# Antibody substitutions against a Terriglobus DUF721 protein

The starting design is an antibody Fv, a pair of heavy-chain and light-chain variable domains, modelled against a DUF721 domain-containing protein from Terriglobus. All structures and effects described here come from computation, not from experiment.

Target sequence: MQTMRDLLRSVLGDSLSALPPVERLAAAWPVAAGSSIAVHSLVARLEGTVVTVHVADRAWLQQLRSMTPQLRGELSRIARVPLTDILFEYSHD

Starting design: VH: EVQLQQSGAELVRAGSSVKMSCKASGYTFTSGNMNWVKQRPGQGLEWIGYILTLSDYTKYNEKFKGKTTLTVDKSSSTAYMQLRSLTSEDSAVYFCARIDVDDDGDLNVYWGQGTTLTVSS VL: DIQMTQTTSSLSASLGDRVTISCRASQDVDNYLNWYQQKPDGTVKLLIYYASSLGSGVPSRFSGSGSGTDYSLTISNLEQEDIATYFCQQTYNYPFTFGGGTKLEIK

Folding the sequences together gives this model.
Amino acid sequence: MQTMRDLLRSVLGDSLSALPPVERLAAAWPVAAGSSIAVHSLVARLEGTVVTVHVADRAWLQQLRSMTPQLRGELSRIARVPLTDILFEYSHD
Amino acid sequence: EVQLQQSGAELVRAGSSVKMSCKASGYTFTSGNMNWVKQRPGQGLEWIGYILTLSDYTKYNEKFKGKTTLTVDKSSSTAYMQLRSLTSEDSAVYFCARIDVDDDGDLNVYWGQGTTLTVSS
Amino acid sequence: DIQMTQTTSSLSASLGDRVTISCRASQDVDNYLNWYQQKPDGTVKLLIYYASSLGSGVPSRFSGSGSGTDYSLTISNLEQEDIATYFCQQTYNYPFTFGGGTKLEIK
């Protein structure tokens, strides 16, 4: 399981390398955050090393903000884009 | 060529305010984040905060909240830092530093030359 | 706040030497560790980001290593232009914090 996840991260990173950084992040987000979070959120924009994620369910905001270091690290690793922050913003669908 | 040109040295009285600038050239100003860093003589570096140059979102080190206001003027590609209620503890060199990710996903950090602030009693 | 410690405040070495500068974090920073060079005239530039990635235009004689709480900057084949102070910085969690610096002098 851990070996397969490591392989998926590597294969996804290689496949994404031709995309612009914000598109790499958008494609990597479901893998980094997992399906429970990903169905309620999307990568909106990248400003330098700060990525903004729109969240459709306000109930998730506080928890997501508390998980920022871990989510940022995983997202950055998968997308191969250096990140210093994730900003979570509430946004209706 | 990316360049950050900071405003000149300042000598100001304690209790007053000062606003220093960081003018950017050689890249799209609205595509990155602008950081500010304080360096006191014989001391380490302190991160003050950043401003996103497109959305104007700011994040501050809690130590500098209330002391510092970061702003941008997109039409002149200039970032500003205002320091208020100055004391001798605010005497330092202040740097701006732009952080970017290029199209290859590599990190680039560009530093201004620094602005020396001296606060007199 | 995450404390960053550079235990060696100054270091003296000869041209052509290999030098290693250490940086320790008070907690795991997951390779979110940068190295900066500040020349005597005050100018600063990025050398290394994400613990081991070389900054743009930086000579390959600079390298970074480490993980967790322990990180190092290595300069191979030391040159006169390497006279500077070297700072580590963590970007794992706010506020981003710097080490105290290591001043490198050439004998």

Residues are numbered sequentially along each chain, not by an antibody scheme. The heavy-chain loops CDR-H1 and CDR-H2 meet the target around Glu47, Gly48 and Val50, while CDR-H3 reaches its Pro21, Arg24, Thr49 and Pro82. The light chain lies against the target's helical Arg72 and its Thr84 and Asp85. Each variant is built on the current lead, initially this design, and compared with it.

## Heavy-chain leucine 52 to alanine and leucine 54 to phenylalanine

What happens when one CDR-H2 leucine shrinks and another becomes aromatic? Computed binding drops sharply, and the pair is discarded.

Heavy-chain Leu52 rests against the target's Glu47 and Val50, whereas Leu54 only grazes Glu47. The variant cannot be placed reliably on the target. Alanine may leave a gap or phenylalanine may crowd the strand, but their effects cannot be separated.

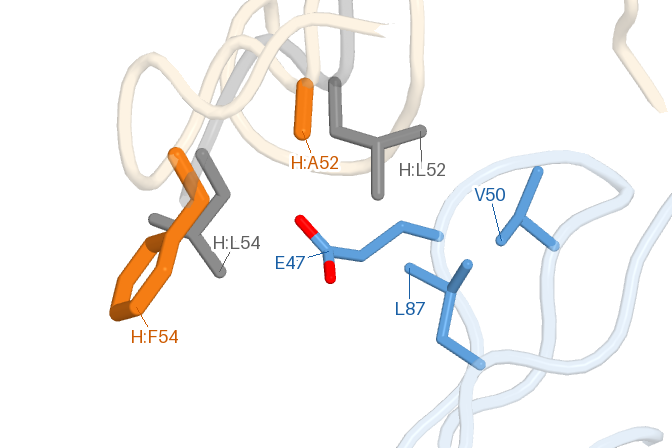
Heavy-chain Ala52 and Phe54 are overlaid on the earlier pose near target Glu47, Val50 and Leu87, with old side chains gray, new ones orange and target residues blue. Each close-up shows one of several predicted models, with close polar atoms joined by dashes; the text follows the consensus of the predictions, so the two can differ.

## Heavy-chain asparagine 33 to arginine and tyrosine 50 to aspartate

How does the design respond to new charges in CDR-H1 and CDR-H2? They are predicted to destabilize the complex severely and are not kept.

Heavy-chain Asn33 lightly touches target residues 47 to 50 and Thr84, while Tyr50 covers the target's Val50 and hydrogen-bonds to its Asp85. No dependable pose emerges for the variant. Arginine may be too long, and aspartate would replace an aromatic ring with a negative charge near Asp85. Either could contribute.

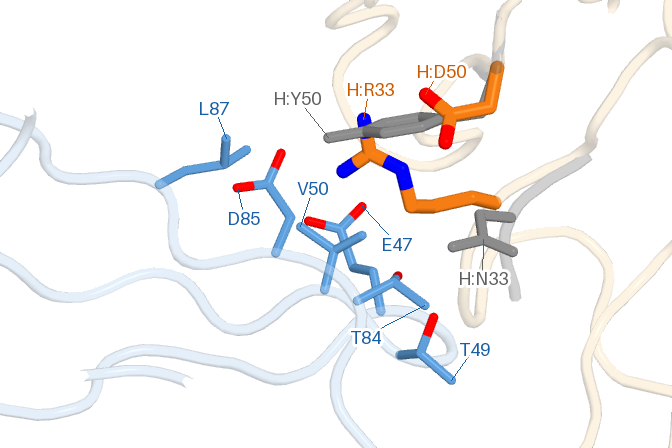
Heavy-chain Arg33 and Asp50 are overlaid on the earlier pose near target Glu47, Val50 and Asp85.

## Heavy-chain serine 55 to tyrosine

What does a larger hydroxyl-bearing residue do in CDR-H2? Computed binding falls steeply, so serine stays.

Heavy-chain Ser55 hydrogen-bonds to the target's Glu47 through both backbone and side chain. With tyrosine the pose is uncertain. Its hydroxyl sits much farther from the backbone and probably cannot reproduce that close fit.

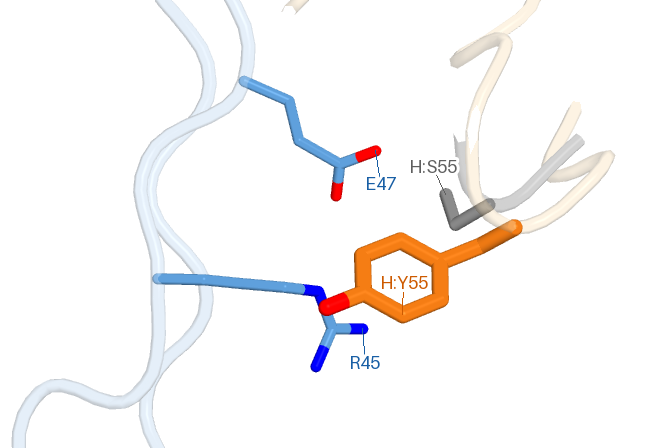
Heavy-chain Tyr55 is overlaid on the earlier pose beside target Arg45 and Glu47.

## Heavy-chain asparagine 33 to tyrosine

How does an aromatic ring fare at this CDR-H1 position? It is predicted to destabilize the complex and is set aside.

Asparagine's light contacts around the target's Gly48 and Thr49 give way to another unreliable pose. Together with the arginine variant, this suggests limited room at heavy-chain position 33.

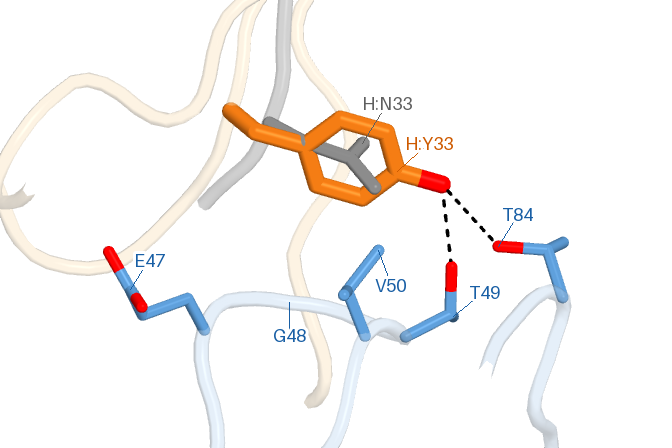
Heavy-chain Tyr33 replaces asparagine near target residues 47 to 50 and Thr84.

## Heavy-chain glycine 32 to alanine and light-chain threonine 91 to isoleucine

What follows from adding hydrocarbon to CDR-H1 and CDR-L3? Computed binding goes up, and this variant becomes the current lead.

Light-chain Thr91 makes a backbone hydrogen bond to the target's Arg72, whereas Ile91 instead nestles against its Thr84, whose methyl group suits a nonpolar neighbor. Heavy-chain Gly32 brushes target Glu47 and Gly48, and Ala32 brushes only Gly48. Nearby, heavy-chain Leu54 settles against Glu47. Closer packing may explain the gain, though neither substitution is tested alone.

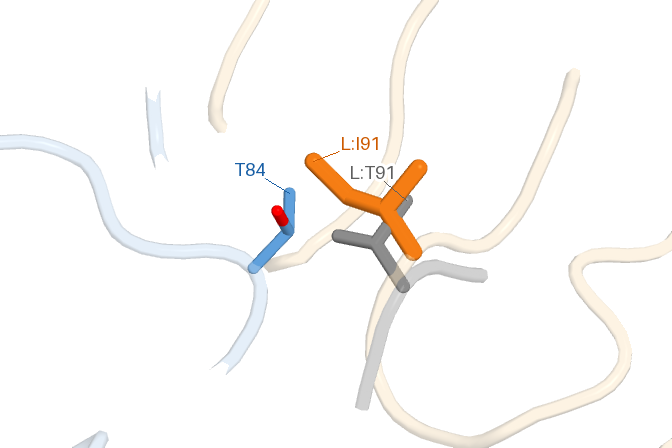
Light-chain Ile91 replaces threonine beside target Thr84.

## Heavy-chain isoleucine 99 to valine

What is the effect of trimming one carbon from CDR-H3? The substitution is predicted to stabilize the complex and joins the current lead.

Heavy-chain Ile99 presses against the target's Thr49, but valine only skims Gly48 and Thr49. Heavy-chain Asn33 also loses a hydrogen bond to Thr49, and Tyr50 loses its hold on target Val50 and Asp85. These losses do not explain the improvement.

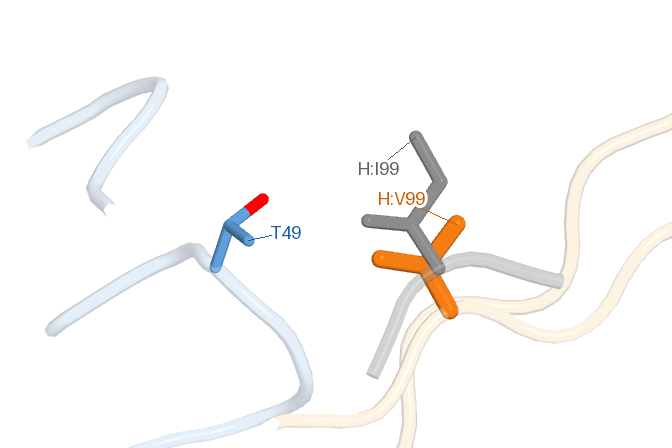
Heavy-chain Val99 replaces isoleucine near target Thr49.

## Heavy-chain serine 31 to asparagine and valine 101 to aspartate

What comes of an amide in CDR-H1 and an acid in CDR-H3? Computed binding goes down substantially, and both are dropped.

Where heavy-chain Ser31 makes only glancing contact, Asn31 hydrogen-bonds to the backbone of target Leu46 and Gly48 and leans on Glu47. Heavy-chain Tyr50 regains its contacts, and Lys59 pairs with target Asp85. However, heavy-chain Val101 lies against the target's Pro21 and Pro82, while Asp101 keeps only Pro82, and light-chain Ile91 loses Thr84. A charge against nonpolar proline rings plausibly outweighs the new bonds, although the aspartate is not tested separately.

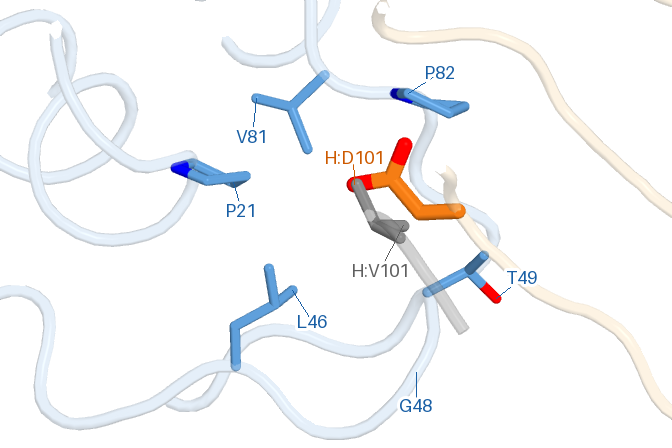
Heavy-chain Asp101 replaces valine near target Pro21, Val81 and Pro82.

## Heavy-chain serine 31 to glycine and asparagine 33 to serine

How do two smaller CDR-H1 residues perform? Together they raise computed binding, giving a new current lead.

Heavy-chain Gly31 forms a backbone-to-backbone hydrogen bond with the target's Gly48, which Ser31 only brushes in the preceding lead. Ser33 still grazes target Glu47 and Gly48 but no longer Thr49 or Val50, and heavy-chain Tyr50 returns to Val50. Less bulk may let the loops fit together, consistent with the bulky variants at position 33, but the credit belongs to the pair.

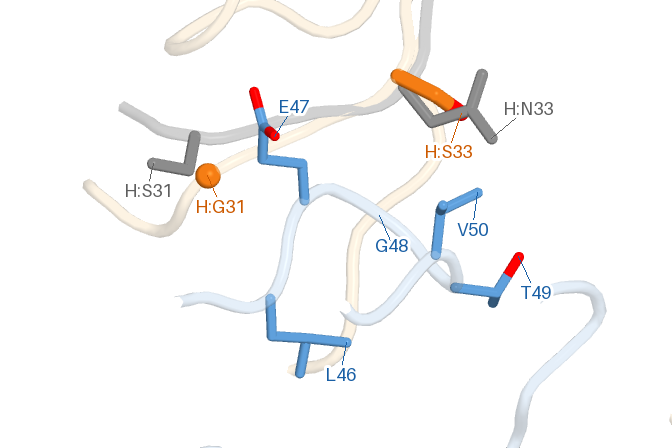
Heavy-chain Gly31 and Ser33 replace serine and asparagine beside target residues 46 to 50.

## Heavy-chain asparagine 108 to leucine and valine 109 to isoleucine

What does a more hydrophobic end to CDR-H3 do? Computed binding stays about level, and the current lead stands. Neither position contacts the target steadily, before or after.

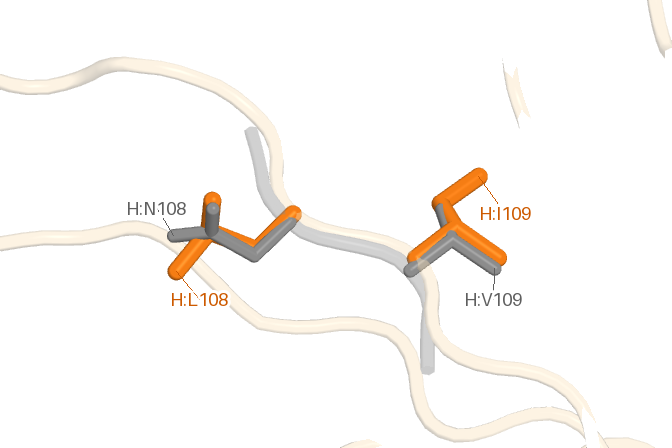
Heavy-chain Leu108 and Ile109 replace asparagine and valine, with no target residue close enough to draw.

## Heavy-chain tyrosine 57 to lysine

What happens when a CDR-H2 ring becomes a positive charge? Predicted stability hardly changes, so tyrosine remains.

Heavy-chain Tyr57 lies against the target's Leu87. Lysine instead forms a salt bridge with its Glu89 while approaching the like-charged Arg45. The gains and costs appear to cancel.

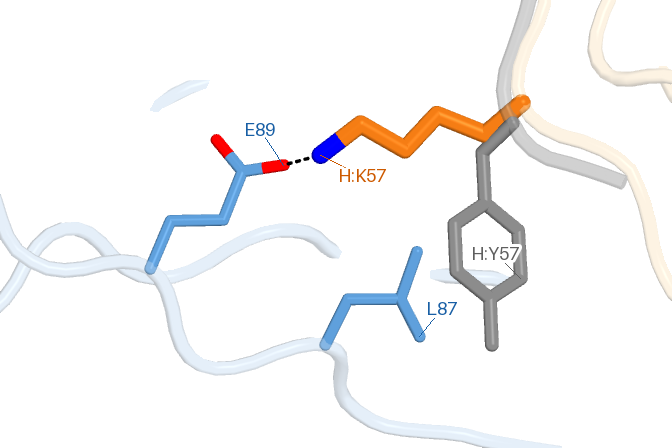
Heavy-chain Lys57 replaces tyrosine near target Leu87 and Glu89.

## Heavy-chain aspartate 106 to asparagine

Does neutralizing this CDR-H3 acid matter? Computed binding is essentially unchanged, and the substitution is not adopted. Neither side chain has a lasting contact with the target.

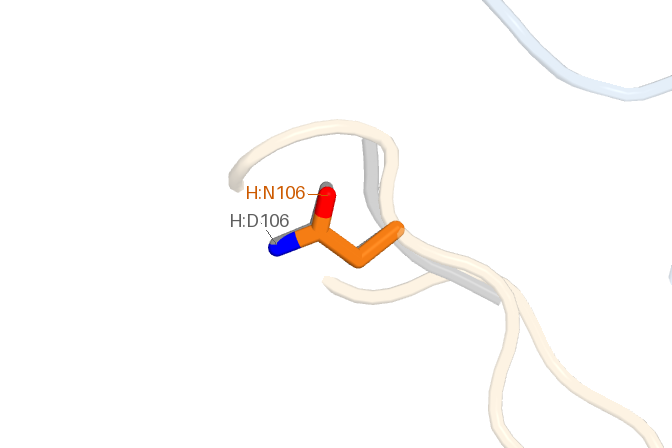
Heavy-chain Asn106 replaces aspartate, with no target residue close enough to draw.

## Heavy-chain tyrosine 57 to lysine and valine 109 to isoleucine

How do these two behave in combination? The complex is predicted to be about as stable as before, and neither is retained.

Heavy-chain Lys57 again trades target Leu87 for Glu89, and Ile109 makes no steady contact. Heavy-chain Val101 additionally meets the target's Val81, without evident benefit.

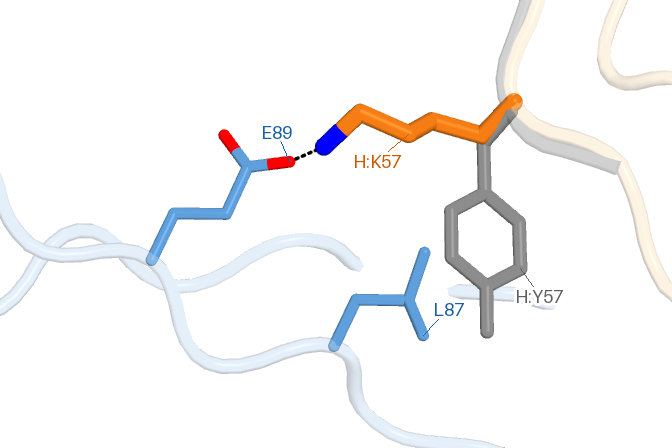
Heavy-chain Lys57 from this pairing is shown with target Leu87 and Glu89.

## Heavy-chain tyrosine 57 to lysine and light-chain valine 29 to isoleucine

What if the lysine accompanies a larger CDR-L1 residue? Computed binding holds steady, leaving the current lead in place.

The salt bridge to target Glu89 recurs, while light-chain position 29 has no persistent target contact with either side chain. Packing and charge pairing seem comparable at heavy-chain position 57.

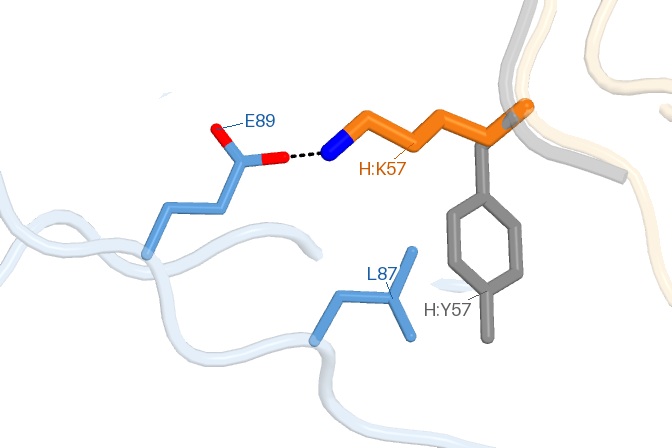
Heavy-chain Lys57, substituted along with light-chain Ile29, appears beside target Leu87 and Glu89.

## Heavy-chain threonine 28 to serine

What does removing this CDR-H1 methyl group do? It has no clear effect on computed binding, so threonine stays. Neither residue engages the target consistently.

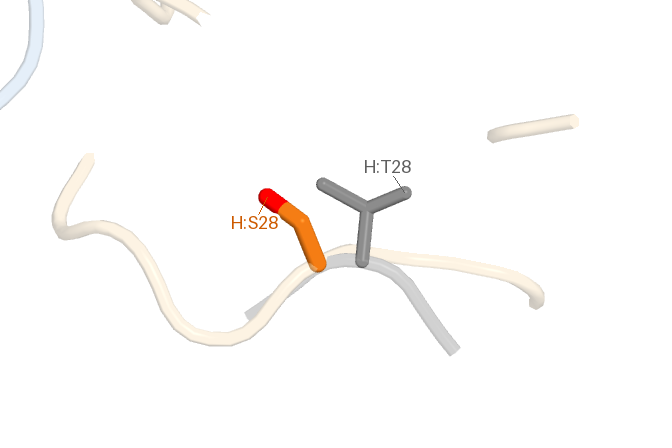
Heavy-chain Ser28 replaces threonine, with no target residue close enough to draw.

## Heavy-chain serine 55 to alanine and light-chain tyrosine 32 to phenylalanine

What happens when CDR-H2 and CDR-L1 each lose a hydroxyl? The pair is predicted to destabilize the complex greatly and is rejected.

Heavy-chain Ala55 keeps the backbone hydrogen bond to target Glu47 but loses the side-chain one. Light-chain Phe32 rests on target Arg72 as tyrosine does, and light-chain Asp30 gains a salt bridge with target Arg77. The serine hydroxyl is the likelier loss, given the tyrosine 55 result, but phenylalanine may contribute.

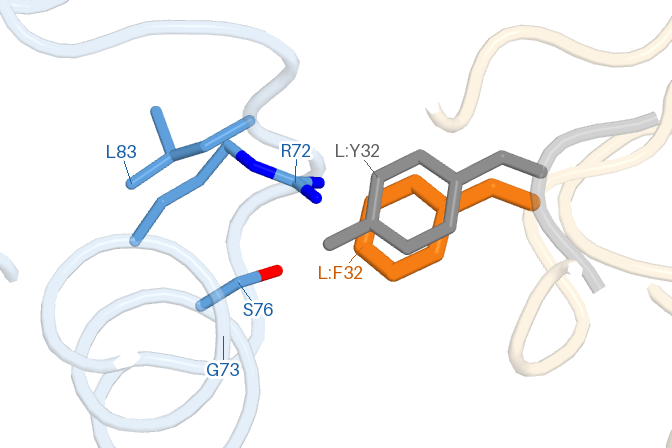
Light-chain Phe32 replaces tyrosine near target Arg72, Gly73, Ser76 and Leu83.

## The resulting design

The best design carries heavy-chain Gly31, Ala32, Ser33 and Val99 with light-chain Ile91. Its computed binding is far above that of the starting design, and its interface is modelled with confidence.

Final sequence: VH: EVQLQQSGAELVRAGSSVKMSCKASGYTFTGASMNWVKQRPGQGLEWIGYILTLSDYTKYNEKFKGKTTLTVDKSSSTAYMQLRSLTSEDSAVYFCARVDVDDDGDLNVYWGQGTTLTVSS VL: DIQMTQTTSSLSASLGDRVTISCRASQDVDNYLNWYQQKPDGTVKLLIYYASSLGSGVPSRFSGSGSGTDYSLTISNLEQEDIATYFCQQIYNYPFTFGGGTKLEIK

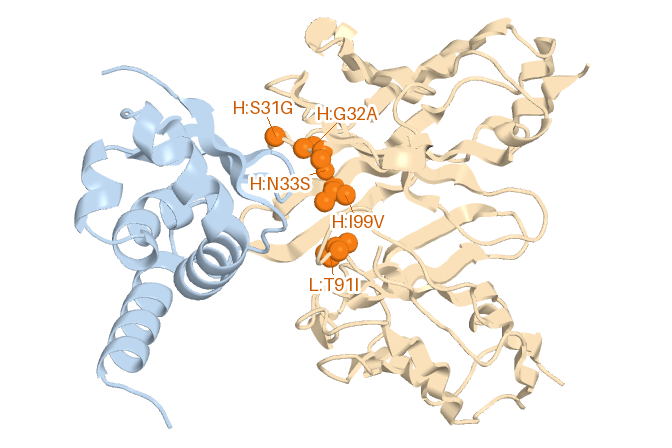
The whole final complex shows the target in pale blue, the binder in pale orange and side chains that differ from the start as orange spheres.

## What this target wants

Around the target's Glu47, Gly48 and Val50, the predictions favor small residues at heavy-chain positions 31 to 33, valine at 99, nonpolar packing from Tyr50, Leu52 and Leu54, and hydrogen bonding from Ser55. The target's Pro21 and Pro82 appear to suit hydrophobic partners, supplied by heavy-chain Val101 and, at Pro82, Leu107. The backbone of heavy-chain Asp104 bonds to target Arg24.

Light-chain Tyr32 and the backbone of Tyr92 hold the target's Arg72, while light-chain Ile91 and Tyr94 meet its Thr84 and Asp85, respectively. Heavy-chain position 57 accepts tyrosine or lysine, and the substitutions tried away from the interface make little difference.

The predictions argue against bulk at heavy-chain position 33 and against replacing Ser55. Less directly, since these substitutions come in pairs, they discourage acids at heavy-chain positions 50 and 101 and reshaping Leu52 and Leu54 together. Extra hydrogen bonds or salt bridges alone do not guarantee higher computed binding.